# Fitting a nanobody to a helical site on UMP kinase

How can a protein cover hydrophobic side chains without stranding the charged ones beside them? That is the problem at this largely helical site on a UMP kinase from the Patescibacteria group, where leucine and phenylalanine lie among lysine, arginine, glutamate and histidine. Burying a hydrocarbon surface is usually favorable, but a polar group that loses its water needs a new partner.

The binder is a nanobody, with three binding loops (CDR1, CDR2 and CDR3) on a supporting framework. All structures and outcomes here come from computer prediction, with nothing measured in a laboratory.

Target sequence: MSLGGSLVSVKNEVNWKFLNLFNHFVRSLIAEKPDRQVFIVVGGGSVARHYRDAVKQVTGRDLTDDDLDWLGIHATRLNAHALRTIFRDLAEPFILKHYNIVQKVSKPIVIGAGWKPGWSTDYCAMMIAEDYEVDTVLNLSNIAQYYDKDPAQHPDAKPFEKISWKKFLILNGSEWSPGMNSPFDPIASKKAAELGCRVVIMKGDDLENLGKYFRGEKFVGTVIE

Starting nanobody: QVQLQESGGGLVQAGGSLRLSCAASGSISDIELAGWYRQAPGKQREFVAISIKKLLLYAGSVKGRFTISRDNAKNTVYLQMNSLEPEDTAVYYCNVVDGDNDYWGQGTQVTVSA

Numbering runs sequentially along each chain, without an antibody numbering scheme. Each round changes the best design so far, called the parent, and is compared with it.

## Round 1: Lys54→Val + Asn95→Ser

The binder's Lys54, in CDR2, hydrogen-bonds through its backbone to target Glu208, while Asn95, in CDR3, hydrogen-bonds to target His24. What happens when both side chains shrink?

Prediction: The pair is predicted to destabilize the complex greatly, leaving no reliable binding arrangement. Serine may be too short to reach His24, or branched valine may strain CDR2, but the two effects cannot be separated. The parent stays.

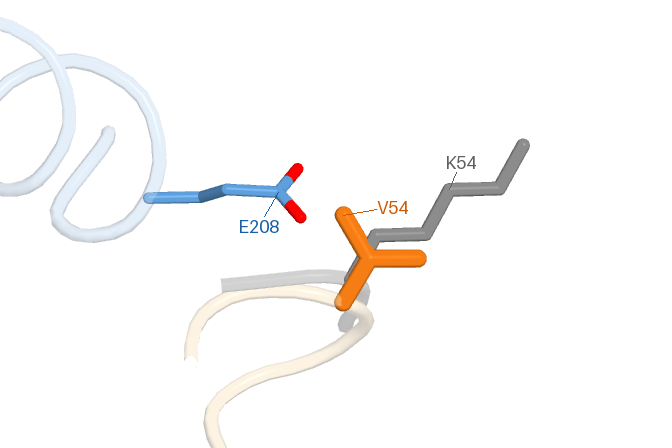
Lys54→Val beside target Glu208, with the old side chain gray, the new one orange and target residues blue, as in all close-ups. Throughout, dashed lines are the polar contacts of just the one model drawn; the discussion ignores those that don't recur across predictions.

## Round 2: Leu55→Asp

Leu55, in the binder's CDR2, rests against target Glu208, Gly211 and Lys212. How does a negative charge fare there?

Prediction: A large destabilization is predicted, and the model cannot place the binder with confidence. Aspartate probably gives up hydrophobic packing while bringing its charge close to that of Glu208. Leucine stays.

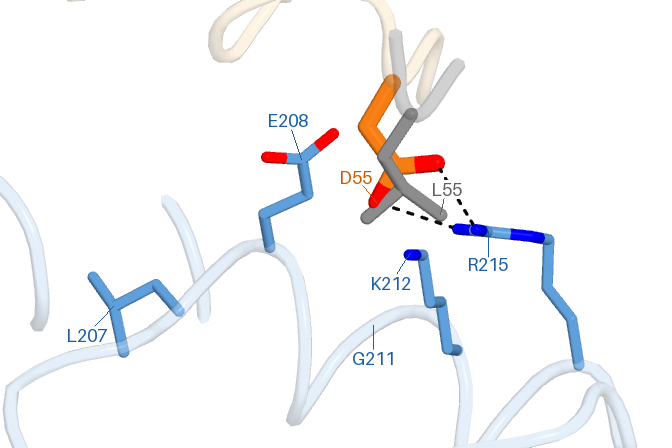
Leu55→Asp among target Leu207, Glu208, Gly211, Lys212 and Arg215.

## Round 3: Leu57→Met

The binder's Leu57, also in CDR2, lies against target Phe25, Ser28 and Arg215. What does an unbranched, more flexible side chain do?

Prediction: Methionine is predicted to stabilize the complex and joins the parent. It only grazes target Ser28, Leu29 and Glu32, so its contacts do not explain the gain. Its flexibility may let the surrounding loop settle more comfortably.

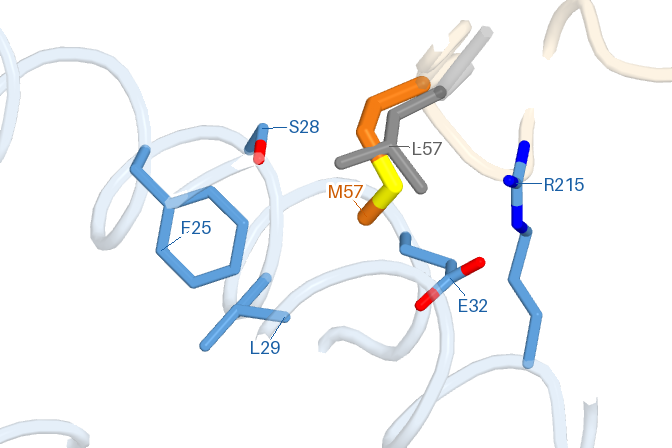
Leu57→Met with target Phe25, Ser28, Leu29, Glu32 and Arg215.

## Round 4: Val97→Ile

Val97, in the binder's CDR3, touches target Leu21. Does one more carbon matter?

Prediction: Computed stability is essentially unchanged, so valine stays. Isoleucine reaches target His24 as well as Leu21, but two hydrogen bonds disappear: binder Asn95 to His24, and the backbone of binder Gly99 to target Lys17. The gain and losses may cancel.

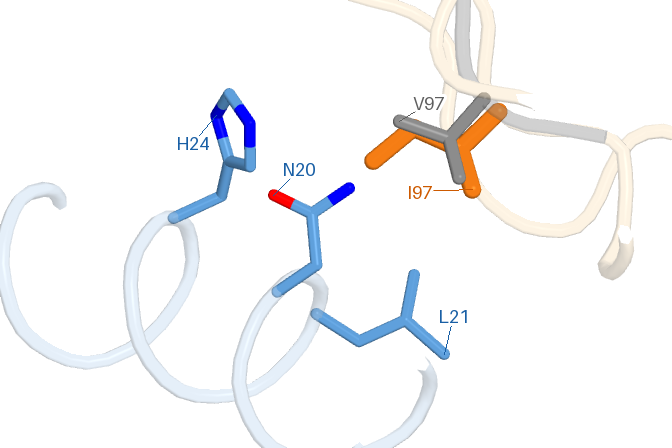
Val97→Ile near target Asn20, Leu21 and His24.

## Round 5: Lys54→Ile + Leu55→Arg

In the parent, the backbone of binder Lys54 bonds to target Glu208, and Leu55 fits against target Phe25, Glu208 and Gly211. What follows if the hydrophobic and positive side chains trade places?

Prediction: This combination is predicted to destabilize the complex severely, with no dependable placement, and is dropped. Arginine may suit the leucine's niche poorly, or isoleucine may hinder the loop; neither is tested alone.

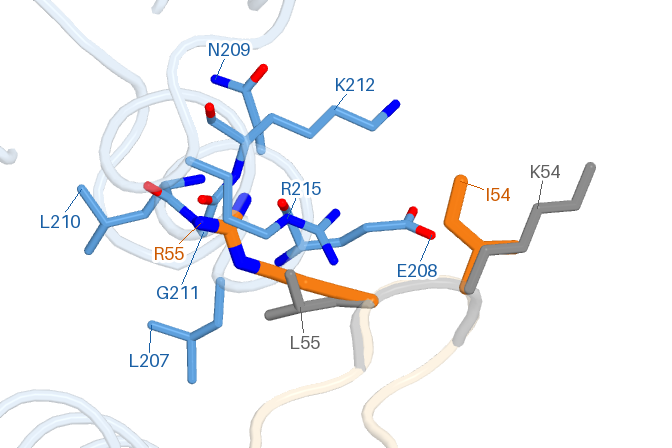
Lys54→Ile + Leu55→Arg laid onto the parent's pose, with target residues including Glu208, Gly211, Lys212 and Arg215.

## Round 6: Leu33→Arg

The binder's Leu33, in CDR1, nestles against target Leu21 and His24. How does a long, charged side chain compare?

Prediction: Arginine is predicted to destabilize the complex sharply, and no clear binding mode emerges. A likely cost is forcing a bulky, water-loving group against the hydrocarbon of Leu21. The parent stands.

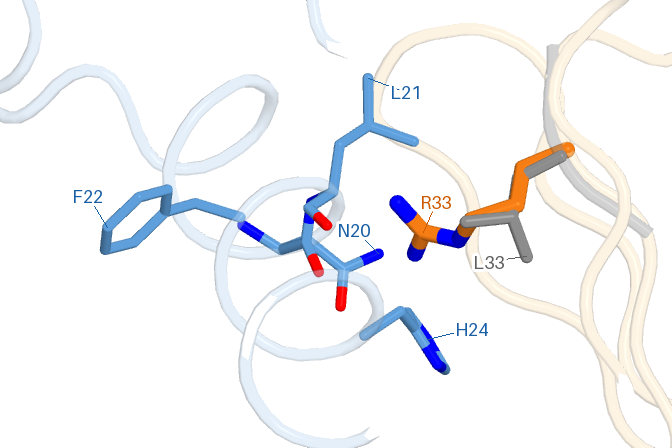
Leu33→Arg laid onto the parent's pose, near target Asn20, Leu21, Phe22 and His24.

## Round 7: Asp100→Asn

Asp100, in the binder's CDR3, forms a salt bridge with target Lys17. What is its charge worth?

Prediction: Removing it leaves predicted stability about level, and aspartate is retained. Asparagine hydrogen-bonds to Lys17 instead. Perhaps water competes for this lysine, leaving the salt bridge little net value.

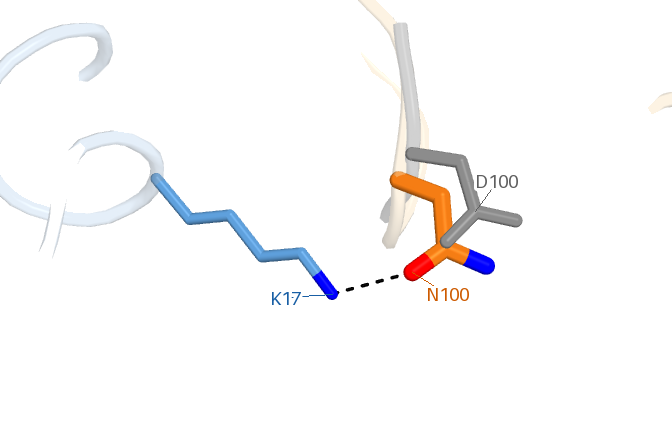
Asp100→Asn facing target Lys17.

## Round 8: Lys54→Ser + Asp102→Gln

Binder Lys54 has its backbone bond to target Glu208, while Asp102, in CDR3, hydrogen-bonds to target Asn20 and His24. What happens when both become neutral and polar?

Prediction: Together they are predicted to stabilize the complex, making a new parent. Ser54 keeps the backbone bond and adds a side-chain hydrogen bond to Glu208, and Gln102 preserves the bonds to Asn20 and His24. The added bond is a plausible reason, but neither change can take the credit alone.

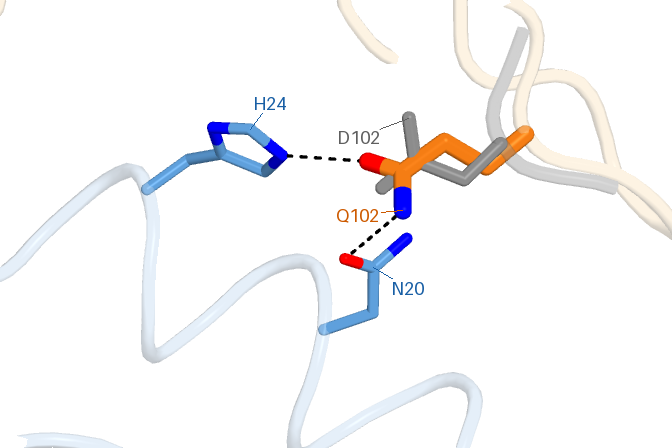
Asp102→Gln with target Asn20 and His24.

## Round 9: Leu33→Asp + Lys53→Gly

Binder Leu33 covers target Leu21 and His24, and Lys53, in CDR2, leans on target Glu208. What comes of making the first acidic and removing the second's side chain?

Prediction: The complex is predicted to be far less stable, with no trustworthy arrangement, so both changes are discarded. A carboxylate probably suits Leu21 poorly, though lost packing or a looser loop at Gly53 could also contribute.

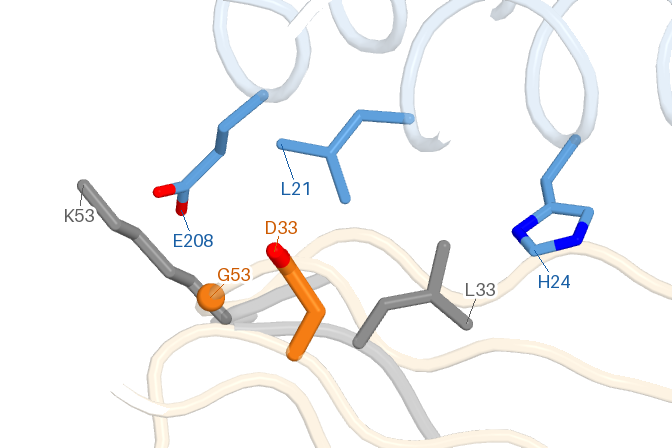
Leu33→Asp + Lys53→Gly with target Leu21, His24 and Glu208.

## Round 10: Leu56→Gly

Leu56, in the binder's CDR2, hydrogen-bonds through its backbone to target Arg215. Does its side chain matter?

Prediction: No appreciable effect on stability is predicted, and the parent is kept. Glycine makes the same backbone bond, which probably explains the tolerance. Nearby, binder Ile52 gains contact with target Glu208, while binder Leu55 loses target Phe25.

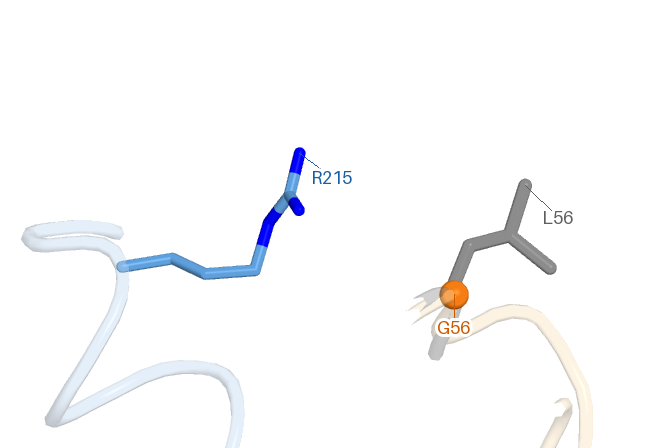
Leu56→Gly beside target Arg215.

## Round 11: Leu33→Val

Binder Leu33 still sits against target Leu21 and His24. How does a smaller hydrophobic residue perform?

Prediction: Valine is predicted to destabilize the complex greatly, leaving the binder's position uncertain. Hydrophobicity alone seems insufficient. Together with the earlier changes here, this suggests that leucine's reach and shape matter too. Leucine remains.

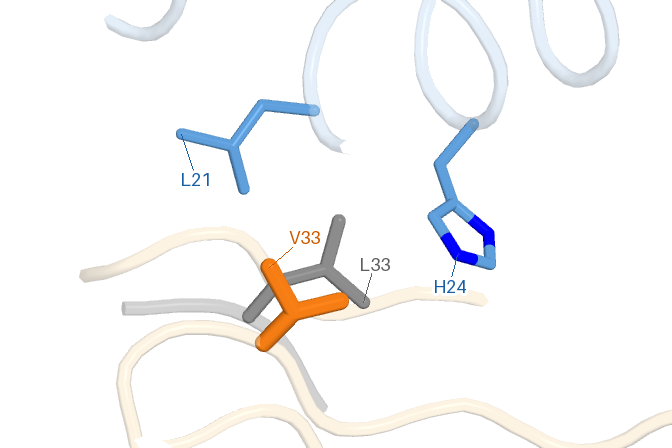
Leu33→Val with target Leu21 and His24.

## Round 12: Asp100→Asn

The parent now carries Ser54 and Gln102, and its Asp100 still pairs with target Lys17. What does the neutral amide do in this setting?

Prediction: The modelled complex is about as stable as before, so Asp100 stays. Asparagine now only brushes target Trp16 and Lys17, suggesting that even a replacement hydrogen bond is dispensable.

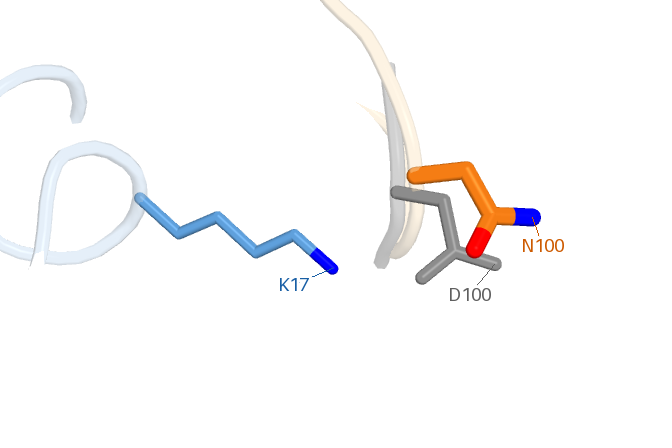
Asp100→Asn near target Lys17.

## Round 13: Val97→Ile

Binder Val97 still contacts target Leu21. How does isoleucine fare alongside Ser54 and Gln102?

Prediction: This time it is predicted to stabilize the complex, and it is carried forward. Ile97 packs against target Asn20 and Leu21, without the hydrogen-bond losses of round 4. The altered surroundings may accommodate the extra carbon better, so a neutral change can be worth revisiting.

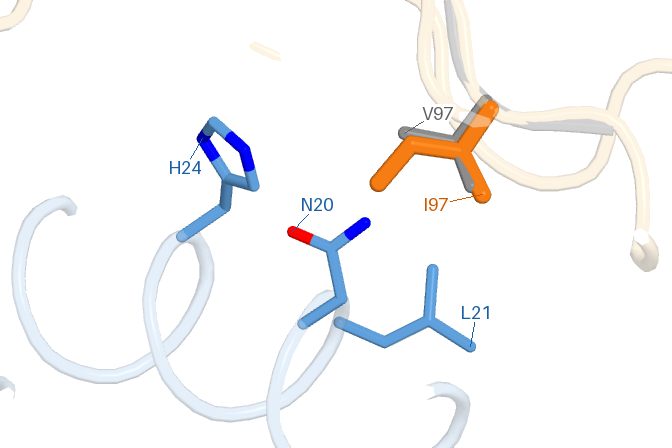
Val97→Ile among target Asn20, Leu21 and His24.

## Round 14: Asn101→Gly

Asn101, in the binder's CDR3, has no consistent contact with the target. What does a more flexible residue do here?

Prediction: Stability is predicted to hold roughly steady, and the change is not adopted. Glycine lightly touches target Trp16, while the salt bridge from binder Asp100 to target Lys17 disappears, another hint that it contributes little.

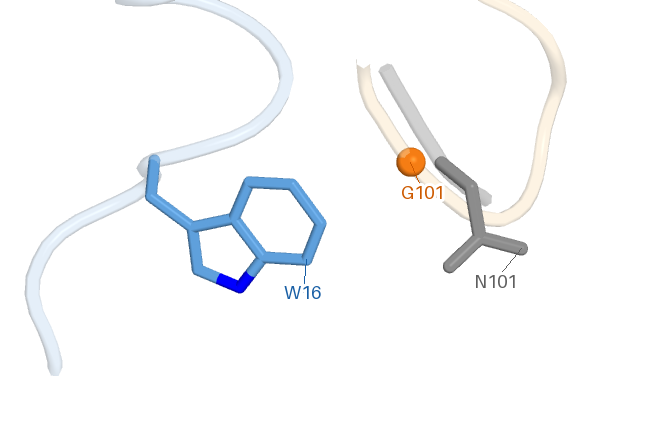
Asn101→Gly near target Trp16.

## Round 15: Leu55→Asn

Binder Leu55 now lies against target Phe25, Glu208, Gly211 and Arg215. What about a polar, uncharged residue of similar size?

Prediction: Asparagine is predicted to destabilize the complex heavily and is set aside. It hydrogen-bonds to target Arg215 and the backbone of target Leu207, and still touches Glu208, but leaves Phe25 and Gly211. Arg215 also loses its backbone bond from binder Leu56 and its packing with binder Met57. New hydrogen bonds apparently cannot repay the lost hydrophobic fit.

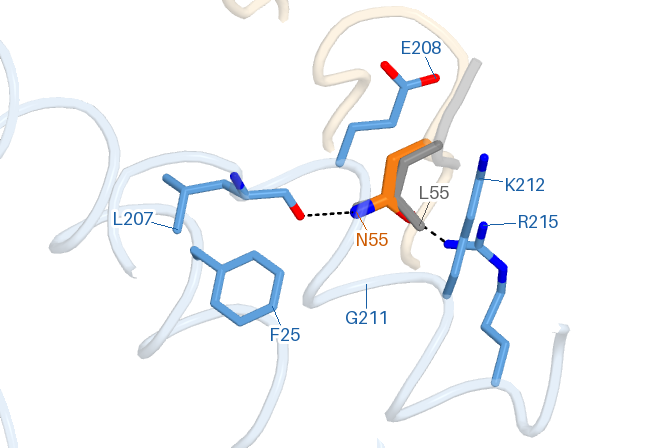
Leu55→Asn with target Phe25, Leu207, Glu208, Gly211, Lys212 and Arg215.

## Round 16: Ser54→Pro

The binder's Ser54 bonds to target Glu208 through both backbone and side chain. What does a rigid ring do here?

Prediction: A large loss of stability is predicted, so serine stays. Proline, having neither a backbone NH nor a hydroxyl, merely rests against Glu208, which probably explains much of the loss. Binder Lys53 also leaves Glu208 and binder Met57 leaves target Arg215, although binder Ile50 gains target His24.

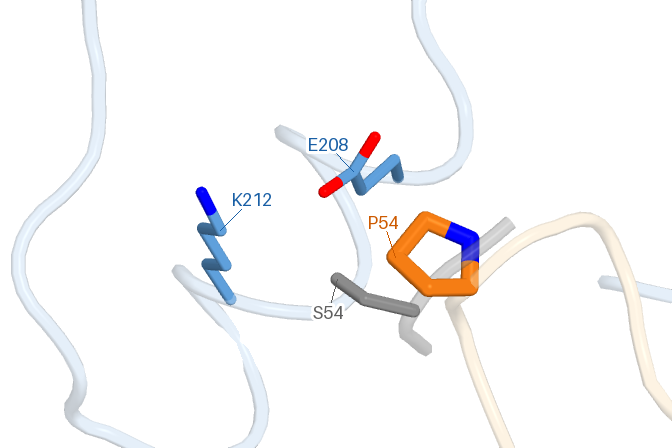
Ser54→Pro beside target Glu208 and Lys212.

## Round 17: Asp100→Asn

With Ile97 in the parent, binder Asp100 continues to pair with target Lys17. How does asparagine compare now?

Prediction: Once more, predicted stability scarcely moves, and the parent is unchanged. Asparagine skims target Trp16 and Lys17, and binder Ile52 picks up target Leu207. The charge appears optional in all three backgrounds.

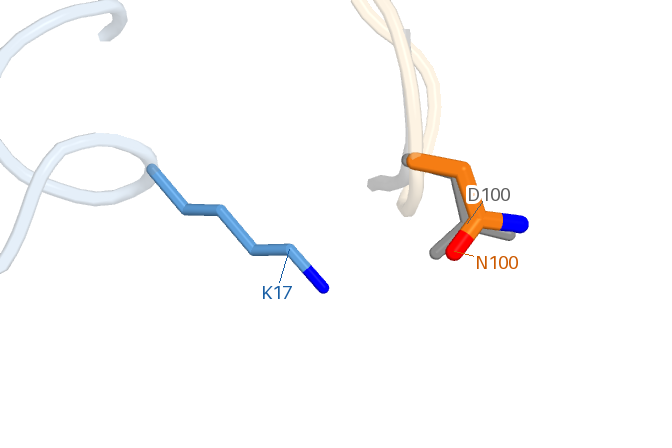
Asp100→Asn alongside target Lys17.

## Round 18: Leu56→Pro

Binder Leu56 retains its backbone bond to target Arg215. What does proline do at this position?

Prediction: It is predicted neither to stabilize nor to destabilize the complex appreciably, and leucine stays. Proline packs against Arg215 and keeps the bond, presumably through its carbonyl oxygen, which needs no NH. Binder Ile52 gains target Phe25, Leu207 and Glu208, perhaps offsetting contacts lost between binder Leu55 and Phe25 and between binder Met57 and target Ser28.

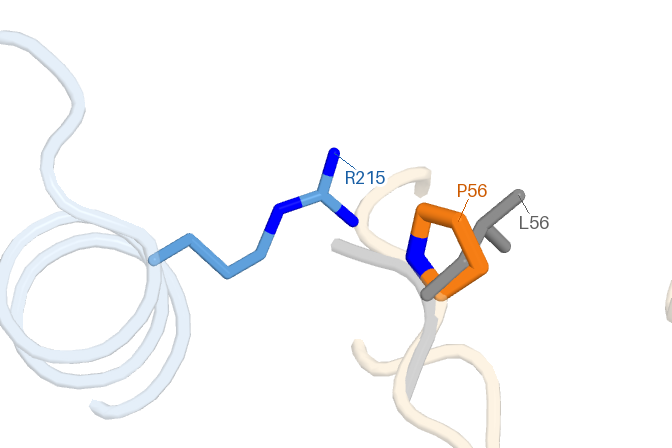
Leu56→Pro next to target Arg215.

## The resulting design

The best design comes from round 13 and carries Lys54→Ser + Leu57→Met + Val97→Ile + Asp102→Gln. It is predicted to form a far more stable complex than the starting nanobody, with a confidently modelled interface.

Final nanobody: QVQLQESGGGLVQAGGSLRLSCAASGSISDIELAGWYRQAPGKQREFVAISIKSLLMYAGSVKGRFTISRDNAKNTVYLQMNSLEPEDTAVYYCNVIDGDNQYWGQGTQVTVSA

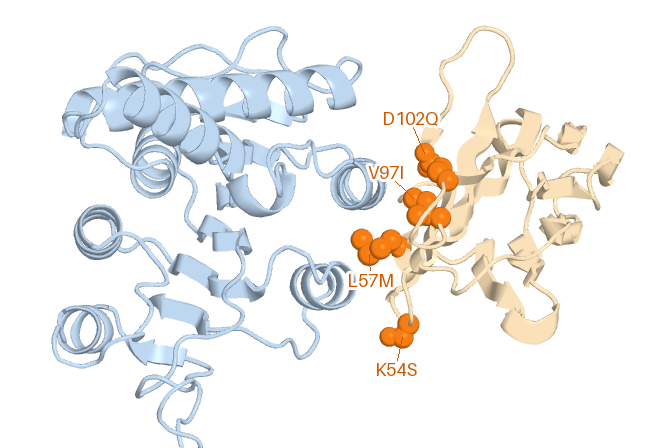
The whole final complex, with the target pale blue, the binder pale orange and side chains that differ from the start as orange spheres.

## What this target wants from a binder

The predictions favor two leucines. Binder Leu33 covers target Leu21 and His24, while binder Leu55 fits against target Phe25, Glu208, Gly211 and Arg215. Around them, the preferred hydrophobic side chains are methionine at binder position 57 and, with Ser54 and Gln102 present, isoleucine at 97.

The favored polar arrangement has binder Ser54 bonding twice to target Glu208 and binder Gln102 bonding to target Asn20 and His24, although their benefit is seen only as a pair. Binder Asn95 also bonds to His24. Positions 56, 100 and 101 tolerate the changes tried, with 56 contributing mainly its backbone.

The binder's framework contributes contacts that remain untested: Tyr37 and Trp104 meet target His24, Phe47 lies against target Ser28 and Ala31, Gly60 bonds backbone to backbone with Ala31, and Lys63 pairs with target Glu32.

The predictions argue against charged or smaller residues at binder position 33, polar or charged ones at 55, and proline at 54. Valine and isoleucine at 54 are suspect, but appear only alongside other changes. Above all, they favor preserving the hydrophobic fit and adding hydrogen bonds only where that fit survives.